Q: The target is a DRBM domain-containing protein from Methylobacterium: MIESEILAITDEVLTQYLAASGYEQAELRAGYNHADEPSLFVTAHFKPGSGVTGGAESNAAHAALRMALLAKGEERFPYLEFRYPGDEPLGNDDEDEWDEEENA

The starting binder is a nanobody: EVQLVESGGGVVQPGGSLRLSCVASRIIFSVINMAWYRQTPGNQRDWLATIFTSGSIYYADSVKGRFTVSRDNAKNTVYLQMNSLRPEDTALYYCRDRRNGYWGQGTLVTVSS

Predicted complex (target, then binder):
Amino acid sequence: MIESEILAITDEVLTQYLAASGYEQAELRAGYNHADEPSLFVTAHFKPGSGVTGGAESNAAHAALRMALLAKGEERFPYLEFRYPGDEPLGNDDEDEWDEEENA
Amino acid sequence: EVQLVESGGGVVQPGGSLRLSCVASRIIFSVINMAWYRQTPGNQRDWLATIFTSGSIYYADSVKGRFTVSRDNAKNTVYLQMNSLRPEDTALYYCRDRRNGYWGQGTLVTVSS
């Protein structure tokens, strides 16, 4: 499938499953996983003040996305990542690996 | 580059209706999900509704039942029909291209007695 079609389907599935949790927008990148298999990399962006999405809701959204893409003949596996505002890692701060204090 | 132009805003009394339009250019509109947002002064933009390429539509609870979204792919246009307007619907209304993230300039709706 072409990228724009994949993104439109992805946006609909993620809206259906995650809008109540604050899902706002998706980004899509084609690439390869660590086993060199063609893959899709999906980033789901959440609006400010959203709570963390529960594991069950995440799994349901992911399964629905996989099924929706397969139904259209898209066999690449969609890896799904959630991005929250301020999730640029809370200022790029794995606090224990931390640039402010560790500067390593 | 995509351009989005909203229109149809104006002043209306409570209980009134308005129809907003958003015309998109330079895109294949039929493969793009489109959304409506609004913003009041001092606040973030609020999502109102998304219309998908499938024809499915999702509404925020605050407008469900009062607002209706439609699209005309031949005219590269998405519409927002607003009924039973209330003073709290006073805002700048924006459309958005959900693929590329572009925003229109907004059209002002004022609901005032």

Where do they meet?

A: Mainly along a target helix bearing Ser4, Glu5, Leu7, Ala8, Asp11, Glu12 and Thr15, and a strand bearing Glu24 and Gln25. Numbering is sequential along each chain, with no antibody scheme. All structures and binding outcomes here are computer predictions, not measurements.

Q: The first trial changes binder phenylalanine 52 to tyrosine. This CDR2 ring rests against target Asp11, Glu12 and Thr15. Is the binder likely to be stickier?

A: No, it is predicted to be less sticky, with no reliable pose. The added hydroxyl may fit poorly against the helix.

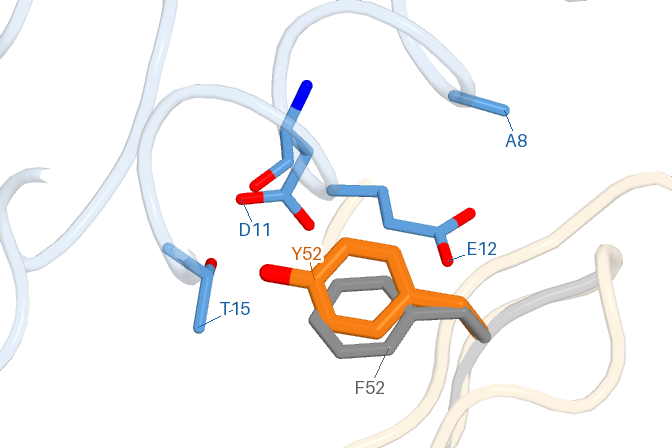
Phenylalanine 52 (gray) to tyrosine (orange), overlaid on the earlier pose, with target Ala8, Asp11, Glu12 and Thr15 (blue). Only one of the repeated predictions is pictured each time, with dashes for its possible hydrogen bonds; a bond that most other predictions lack is treated as absent in the text.

Q: Does changing that same phenylalanine 52 to glycine strengthen binding?

A: No, predicted binding weakens, and the placement is uncertain. Glycine presumably leaves bare the surface the ring covers.

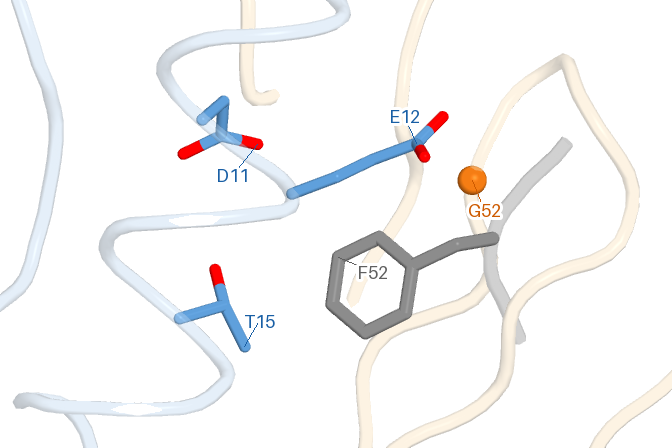
Phenylalanine 52 to glycine, with target Asp11, Glu12 and Thr15.

Q: CDR2's Ser56 hydrogen-bonds to target Glu12. Will serine 56 to proline let the binder engage more strongly?

A: No, less strongly in the model, which finds no convincing pose. Proline lacks the hydroxyl and may distort the loop.

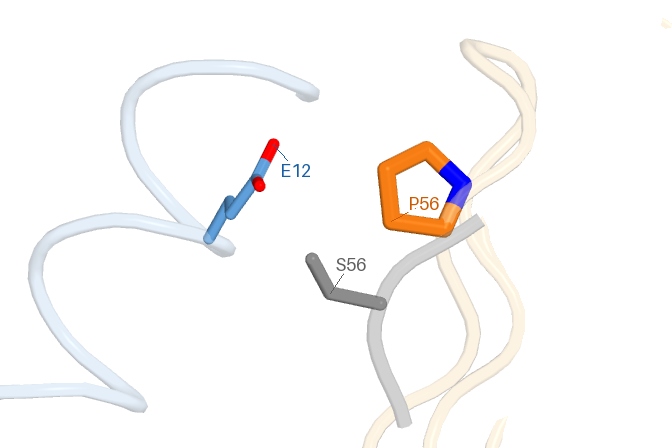
Serine 56 to proline, with target Glu12.

Q: Next come phenylalanine 52 to arginine, serine 54 to arginine, arginine 96 to glutamine and arginine 98 to tryptophan. Ser54 hydrogen-bonds to target Glu12. In CDR3, Arg96 bonds to target Gln25, while Arg98 salt-bridges target Asp11 and bonds to the Glu24 backbone. Stickier?

A: Less sticky, by prediction, with no dependable pose. Several polar links and the ring are replaced together, so no single change takes the blame.

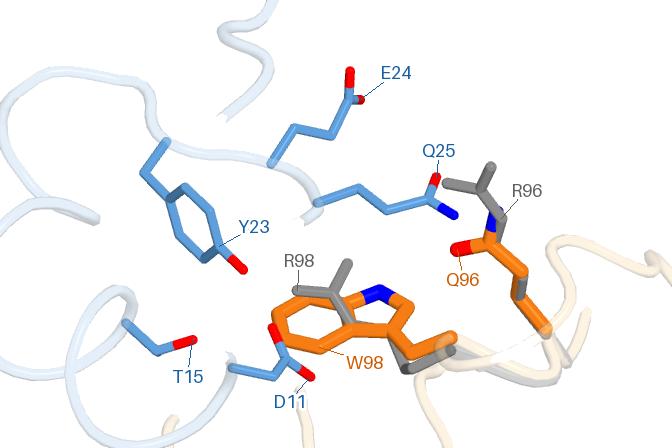
Arginine 98 to tryptophan and arginine 96 to glutamine, overlaid on the earlier pose, with target Asp11, Glu24 and Gln25.

Q: CDR1's Asn33 hydrogen-bonds to target Asp11 and the Ala8 backbone. Does binding strengthen with asparagine 33 to aspartate, phenylalanine 52 to tyrosine, serine 54 to asparagine and arginine 98 to alanine?

A: No, computed binding gets weaker, and no clear pose emerges. Adding negative charge and removing positive charge probably suits this acidic helix badly.

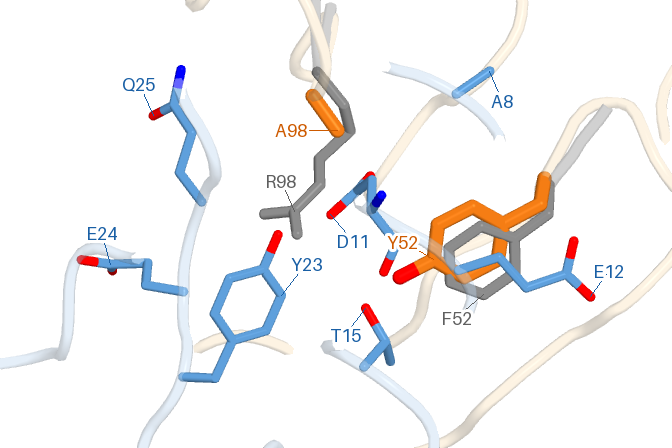
Phenylalanine 52 to tyrosine and arginine 98 to alanine, overlaid on the earlier pose, with target Asp11, Glu12 and Thr15.

Q: Binder Tyr58 lies against target Thr15 and Gln16, and binder Gly101 grazes target Gln25. Will phenylalanine 52 to valine, serine 56 to lysine, tyrosine 58 to histidine and glycine 101 to serine tighten engagement?

A: No, modelled engagement is weaker, with the placement unresolved. Shrinking two aromatic residues may cost packing, though neither change is isolated.

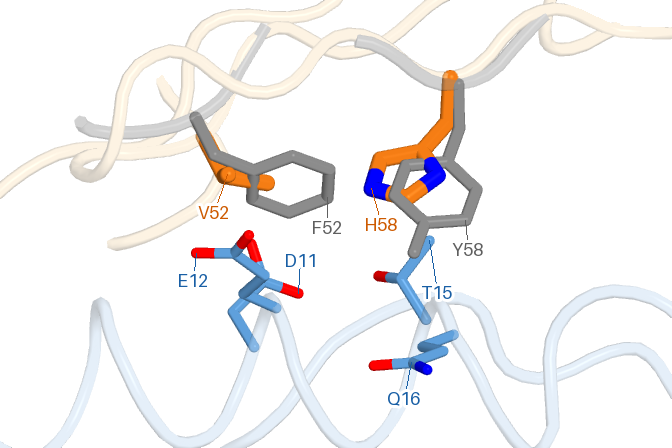
Tyrosine 58 to histidine and phenylalanine 52 to valine, overlaid on the earlier pose, with target Glu12, Thr15 and Gln16.

Q: Binder Val31 brushes target Ser4 and Ala8, and binder Arg99 leans on target Ser4 and Leu7. Are valine 31 to threonine, phenylalanine 52 to tyrosine, tyrosine 58 to arginine and arginine 99 to glutamate likely to make it stickier?

A: No, the prediction is less sticky, without a trustworthy pose. Tyr52 is unfavorable alone, and the acidic site may repel the new glutamate.

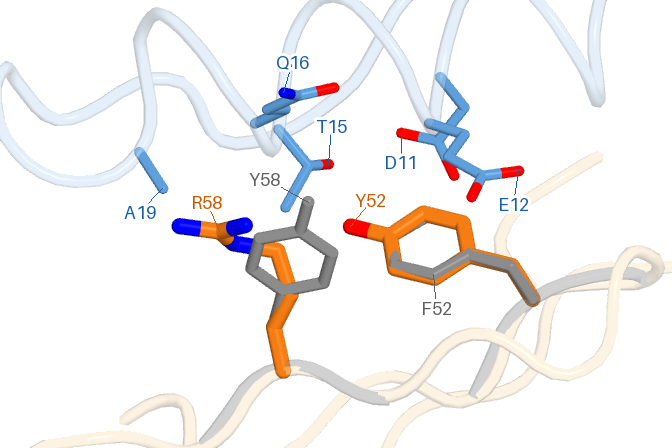
Tyrosine 58 to arginine and phenylalanine 52 to tyrosine, overlaid on the earlier pose, with target Glu12, Thr15 and Gln16.

Q: Still from the starting sequence, take serine 56 to threonine, arginine 96 to asparagine, arginine 99 to phenylalanine and glycine 101 to methionine. The old residues meet target Glu12, Gln25, Ser4 and Leu7. Does binding strengthen?

A: No, predicted binding stays about the same, so these are dropped. Thr56 keeps the bond to target Glu12, Phe99 covers target Leu7, Ala8 and Asp11, and Met101 meets target Gln25. Asn96 has no lasting contact, so gains and losses may cancel.

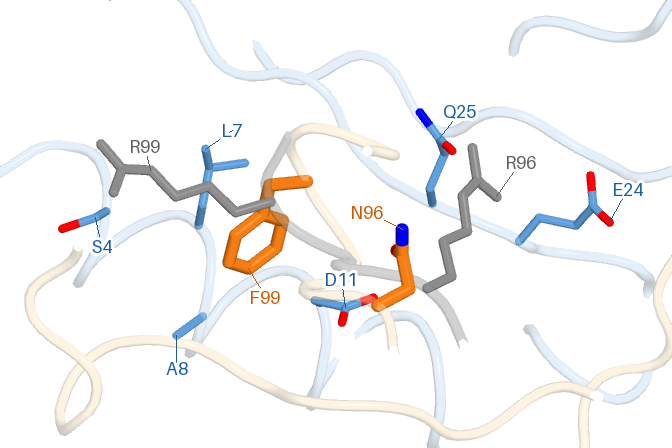
Arginine 99 to phenylalanine and arginine 96 to asparagine, with target Leu7, Ala8, Asp11 and Gln25.

Q: Will glycine 101 to serine alone, in CDR3 beside target Gln25, let it engage more strongly?

A: Yes, far more strongly in the model, and this becomes the working design. Ser101 holds no steady contact, so direct contact does not explain the gain. Elsewhere, Val31 now meets target Glu5, Arg99 bonds to target Ser4, and framework Gln44 leaves target Pro48. Replacing flexible glycine may steady the loop.

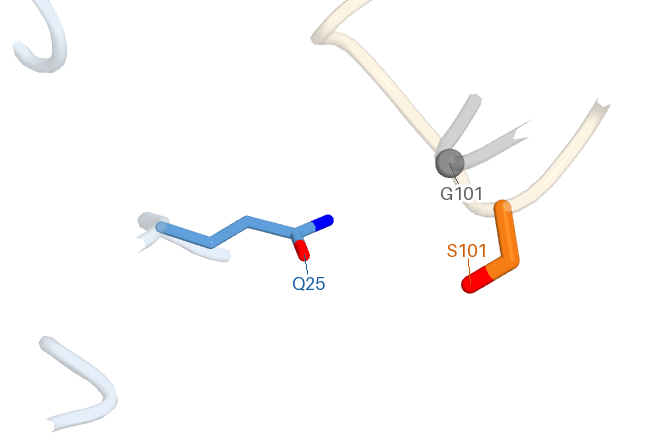
Glycine 101 to serine, with target Gln25.

Q: Binder Arg99 now bonds to target Ser4 and rests on Leu7. Is arginine 99 to histidine likely to be stickier?

A: Yes, it is predicted to be stickier and joins the working design. His99 sits against target Ser4, Leu7 and Ala8. A compact ring may suit this uncharged patch.

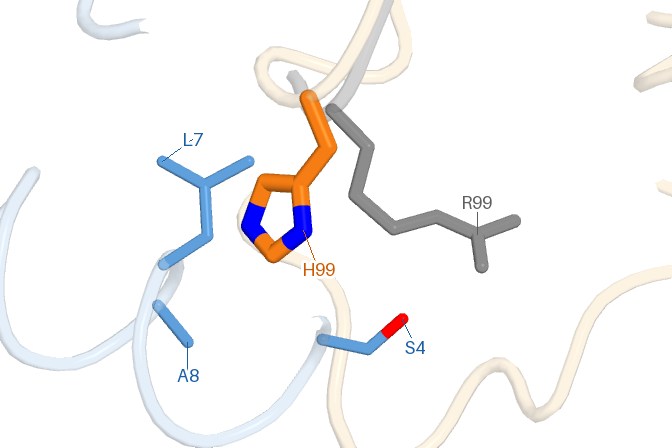
Arginine 99 to histidine, with target Ser4, Leu7 and Ala8.

Q: Does binding strengthen with isoleucine 28 to aspartate, arginine 98 to leucine, histidine 99 to lysine and serine 101 to glycine? Ile28 has no regular partner, while the others touch the target's helix or strand.

A: No, computed binding gets far weaker, and the pose shifts. Leu98 only skims target residues 70 to 73, and the other three make no stable contact. Losing the salt bridge while undoing two gains probably explains it.

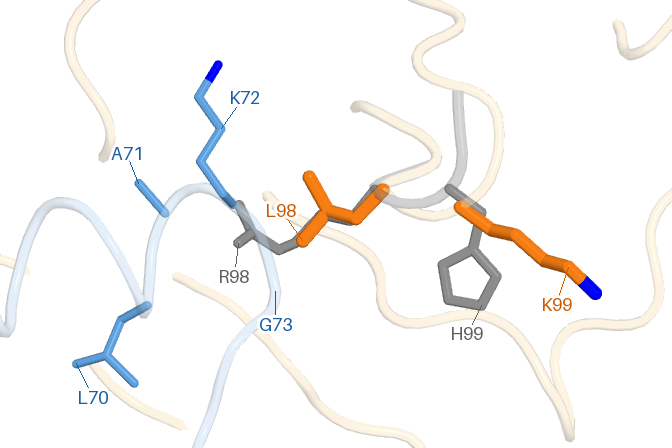
Arginine 98 to leucine and histidine 99 to lysine, with the old binder overlaid on the new pose near target Leu70 to Gly73.

Q: CDR1's Val31 rests on target Glu5. Will valine 31 to histidine engage more strongly?

A: No, about as strongly by prediction, so valine stays. His31 touches target Ile2, Ser4 and Glu5, bonding to Ser4, and Arg98 gains a bond to target Thr15. Extra contacts need not improve a design.

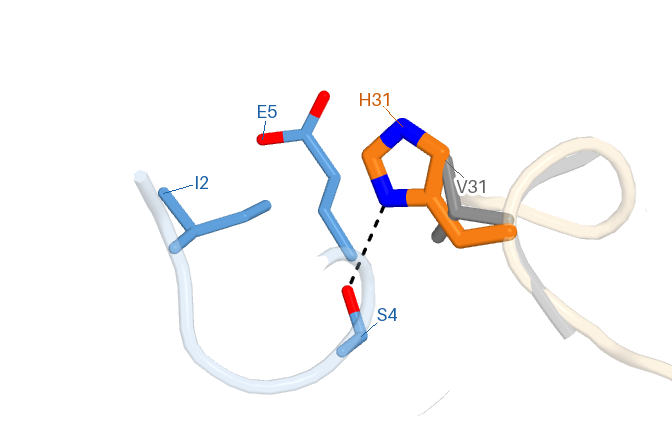
Valine 31 to histidine, with target Ile2, Ser4 and Glu5.

Q: Consider phenylalanine 52 to aspartate, serine 56 to phenylalanine, arginine 98 to phenylalanine and asparagine 100 to arginine. The first three hold the target around Asp11 and Glu12, and the last grazes its Gln25. Stickier?

A: Far less sticky in the model, with no credible pose. The target's acids probably suffer from losing partners and facing another acid.

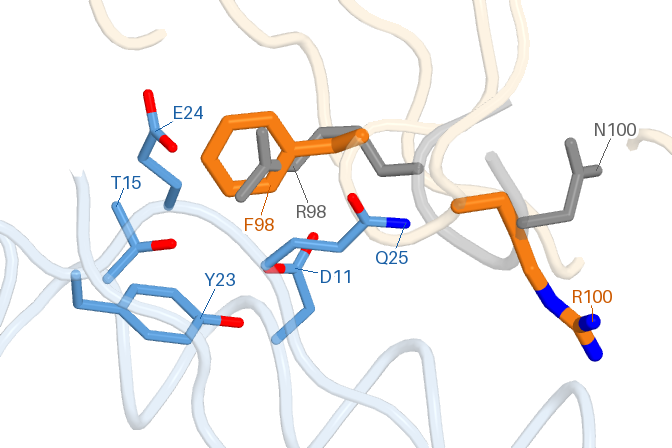
Arginine 98 to phenylalanine and asparagine 100 to arginine, overlaid on the earlier pose, with target Asp11, Glu24 and Gln25.

Q: Does valine 31 to lysine, against target Glu5, strengthen binding?

A: No, predicted binding is about level, and valine stays. Lys31 forms a salt bridge with target Glu5, perhaps only repaying the cost of shedding water.

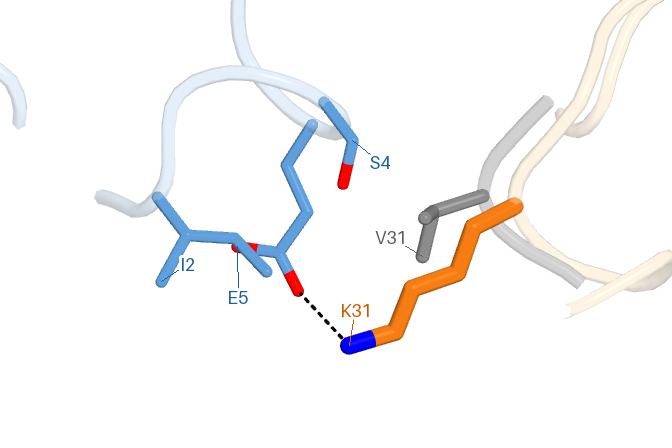
Valine 31 to lysine, with target Ile2, Ser4 and Glu5.

Q: CDR3's Asn100 lightly touches target Gln25. Will asparagine 100 to leucine tighten engagement?

A: No, modelled engagement weakens. Leucine makes the same faint contact, so the contacts leave this unexplained.

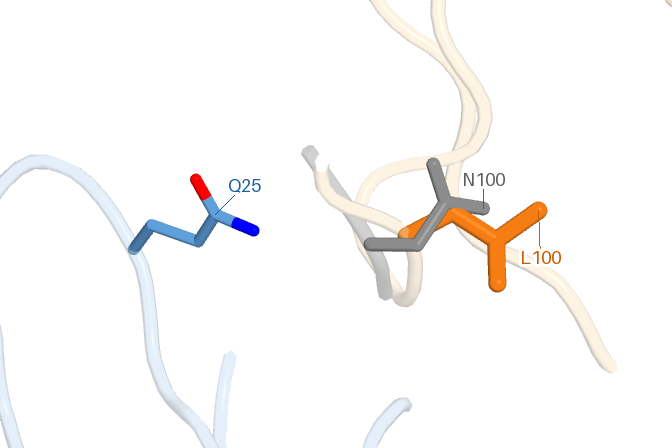
Asparagine 100 to leucine, with target Gln25.

Q: Binder Asn33 bonds to target Asp11 and the Ala8 backbone. Is asparagine 33 to aspartate alone likely to be stickier?

A: No, it is predicted to be far less sticky, with no settled pose. Aspartate cannot donate the amide's hydrogen bonds and probably repels target Asp11.

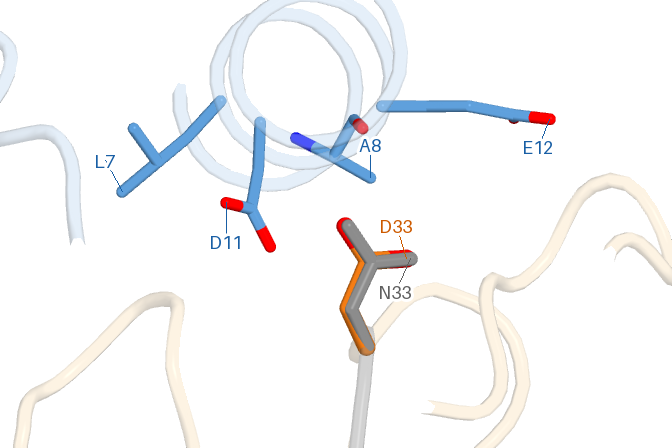
Asparagine 33 to aspartate, overlaid on the earlier pose, with target Ala8 and Asp11.

Q: Binder Ser101 at most brushes target Gln25. Does serine 101 to arginine strengthen binding?

A: No, computed binding stays about the same, and serine remains. Arg101 finds no steady partner, though Val31 gains contact with target Ser4. This fits the idea that avoiding glycine matters most here.

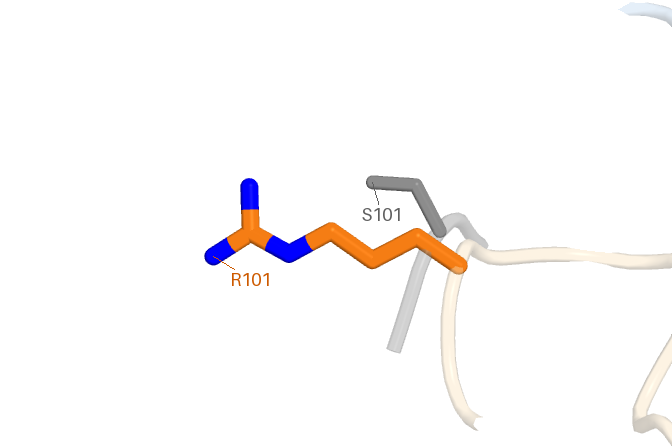
Serine 101 to arginine, with no target residue close enough to draw.

Q: Will isoleucine 28 to aspartate, valine 31 to histidine, threonine 53 to valine and tyrosine 58 to leucine let it engage more strongly? Ile28 lacks a partner, Val31 meets target Glu5, Thr53 grazes target Ala8, and Tyr58 rests on target Thr15.

A: Yes, more strongly by prediction, and all four are kept. Val53 nestles against target Ala8, and His31 against target Ser4 and Glu5. Asp28 skims target Ser4, and Leu58 skims target Thr15. Arg98 gains a bond to that threonine, while Phe52 loses contact with target Asp11. Nonpolar packing by Val53 may help, but it is never tested alone, and His31 alone makes little difference.

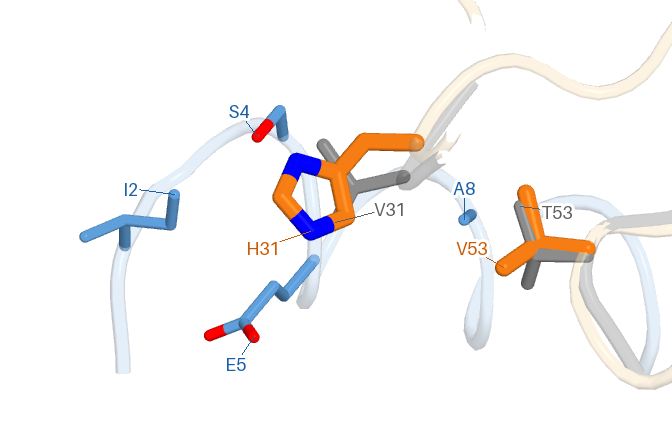
Valine 31 to histidine and threonine 53 to valine, with target Ser4, Glu5 and Ala8.

Q: Which design is best overall?

A: This working design, predicted to bind far better than the start, with moderate confidence in its interface: EVQLVESGGGVVQPGGSLRLSCVASRIDFSHINMAWYRQTPGNQRDWLATIFVSGSILYADSVKGRFTVSRDNAKNTVYLQMNSLRPEDTALYYCRDRHNSYWGQGTLVTVSS

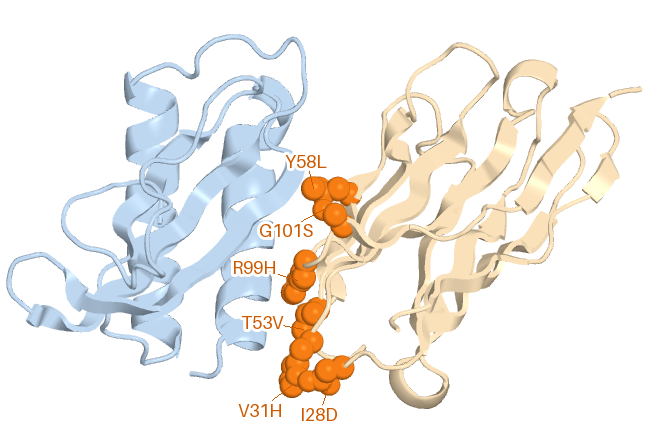
The final complex, with the target pale blue, the binder pale orange and side chains differing from the start as orange spheres.

Q: What does this target want from a binder?

A: The predictions favor hydrogen-bond donors facing its acids: binder Asn33 and Arg98 at target Asp11, and small hydroxyl residues at binder 54 and 56 for target Glu12. Arg98 also reaches target Thr15 and the Glu24 backbone, although neither it nor Ser54 is changed alone.

They also favor close packing along the helix, with Phe52 over target Glu12 and Thr15, His99 over target Leu7 and Ala8, and possibly Val53 on that alanine. Binder position 31 tolerates valine, histidine or lysine. Position 101 accepts arginine or serine, the latter bonding to target Gln25 in the final model.

They disfavor aspartate at binder 33, tyrosine or glycine at 52, proline at 56, leucine at 100 and glycine at 101.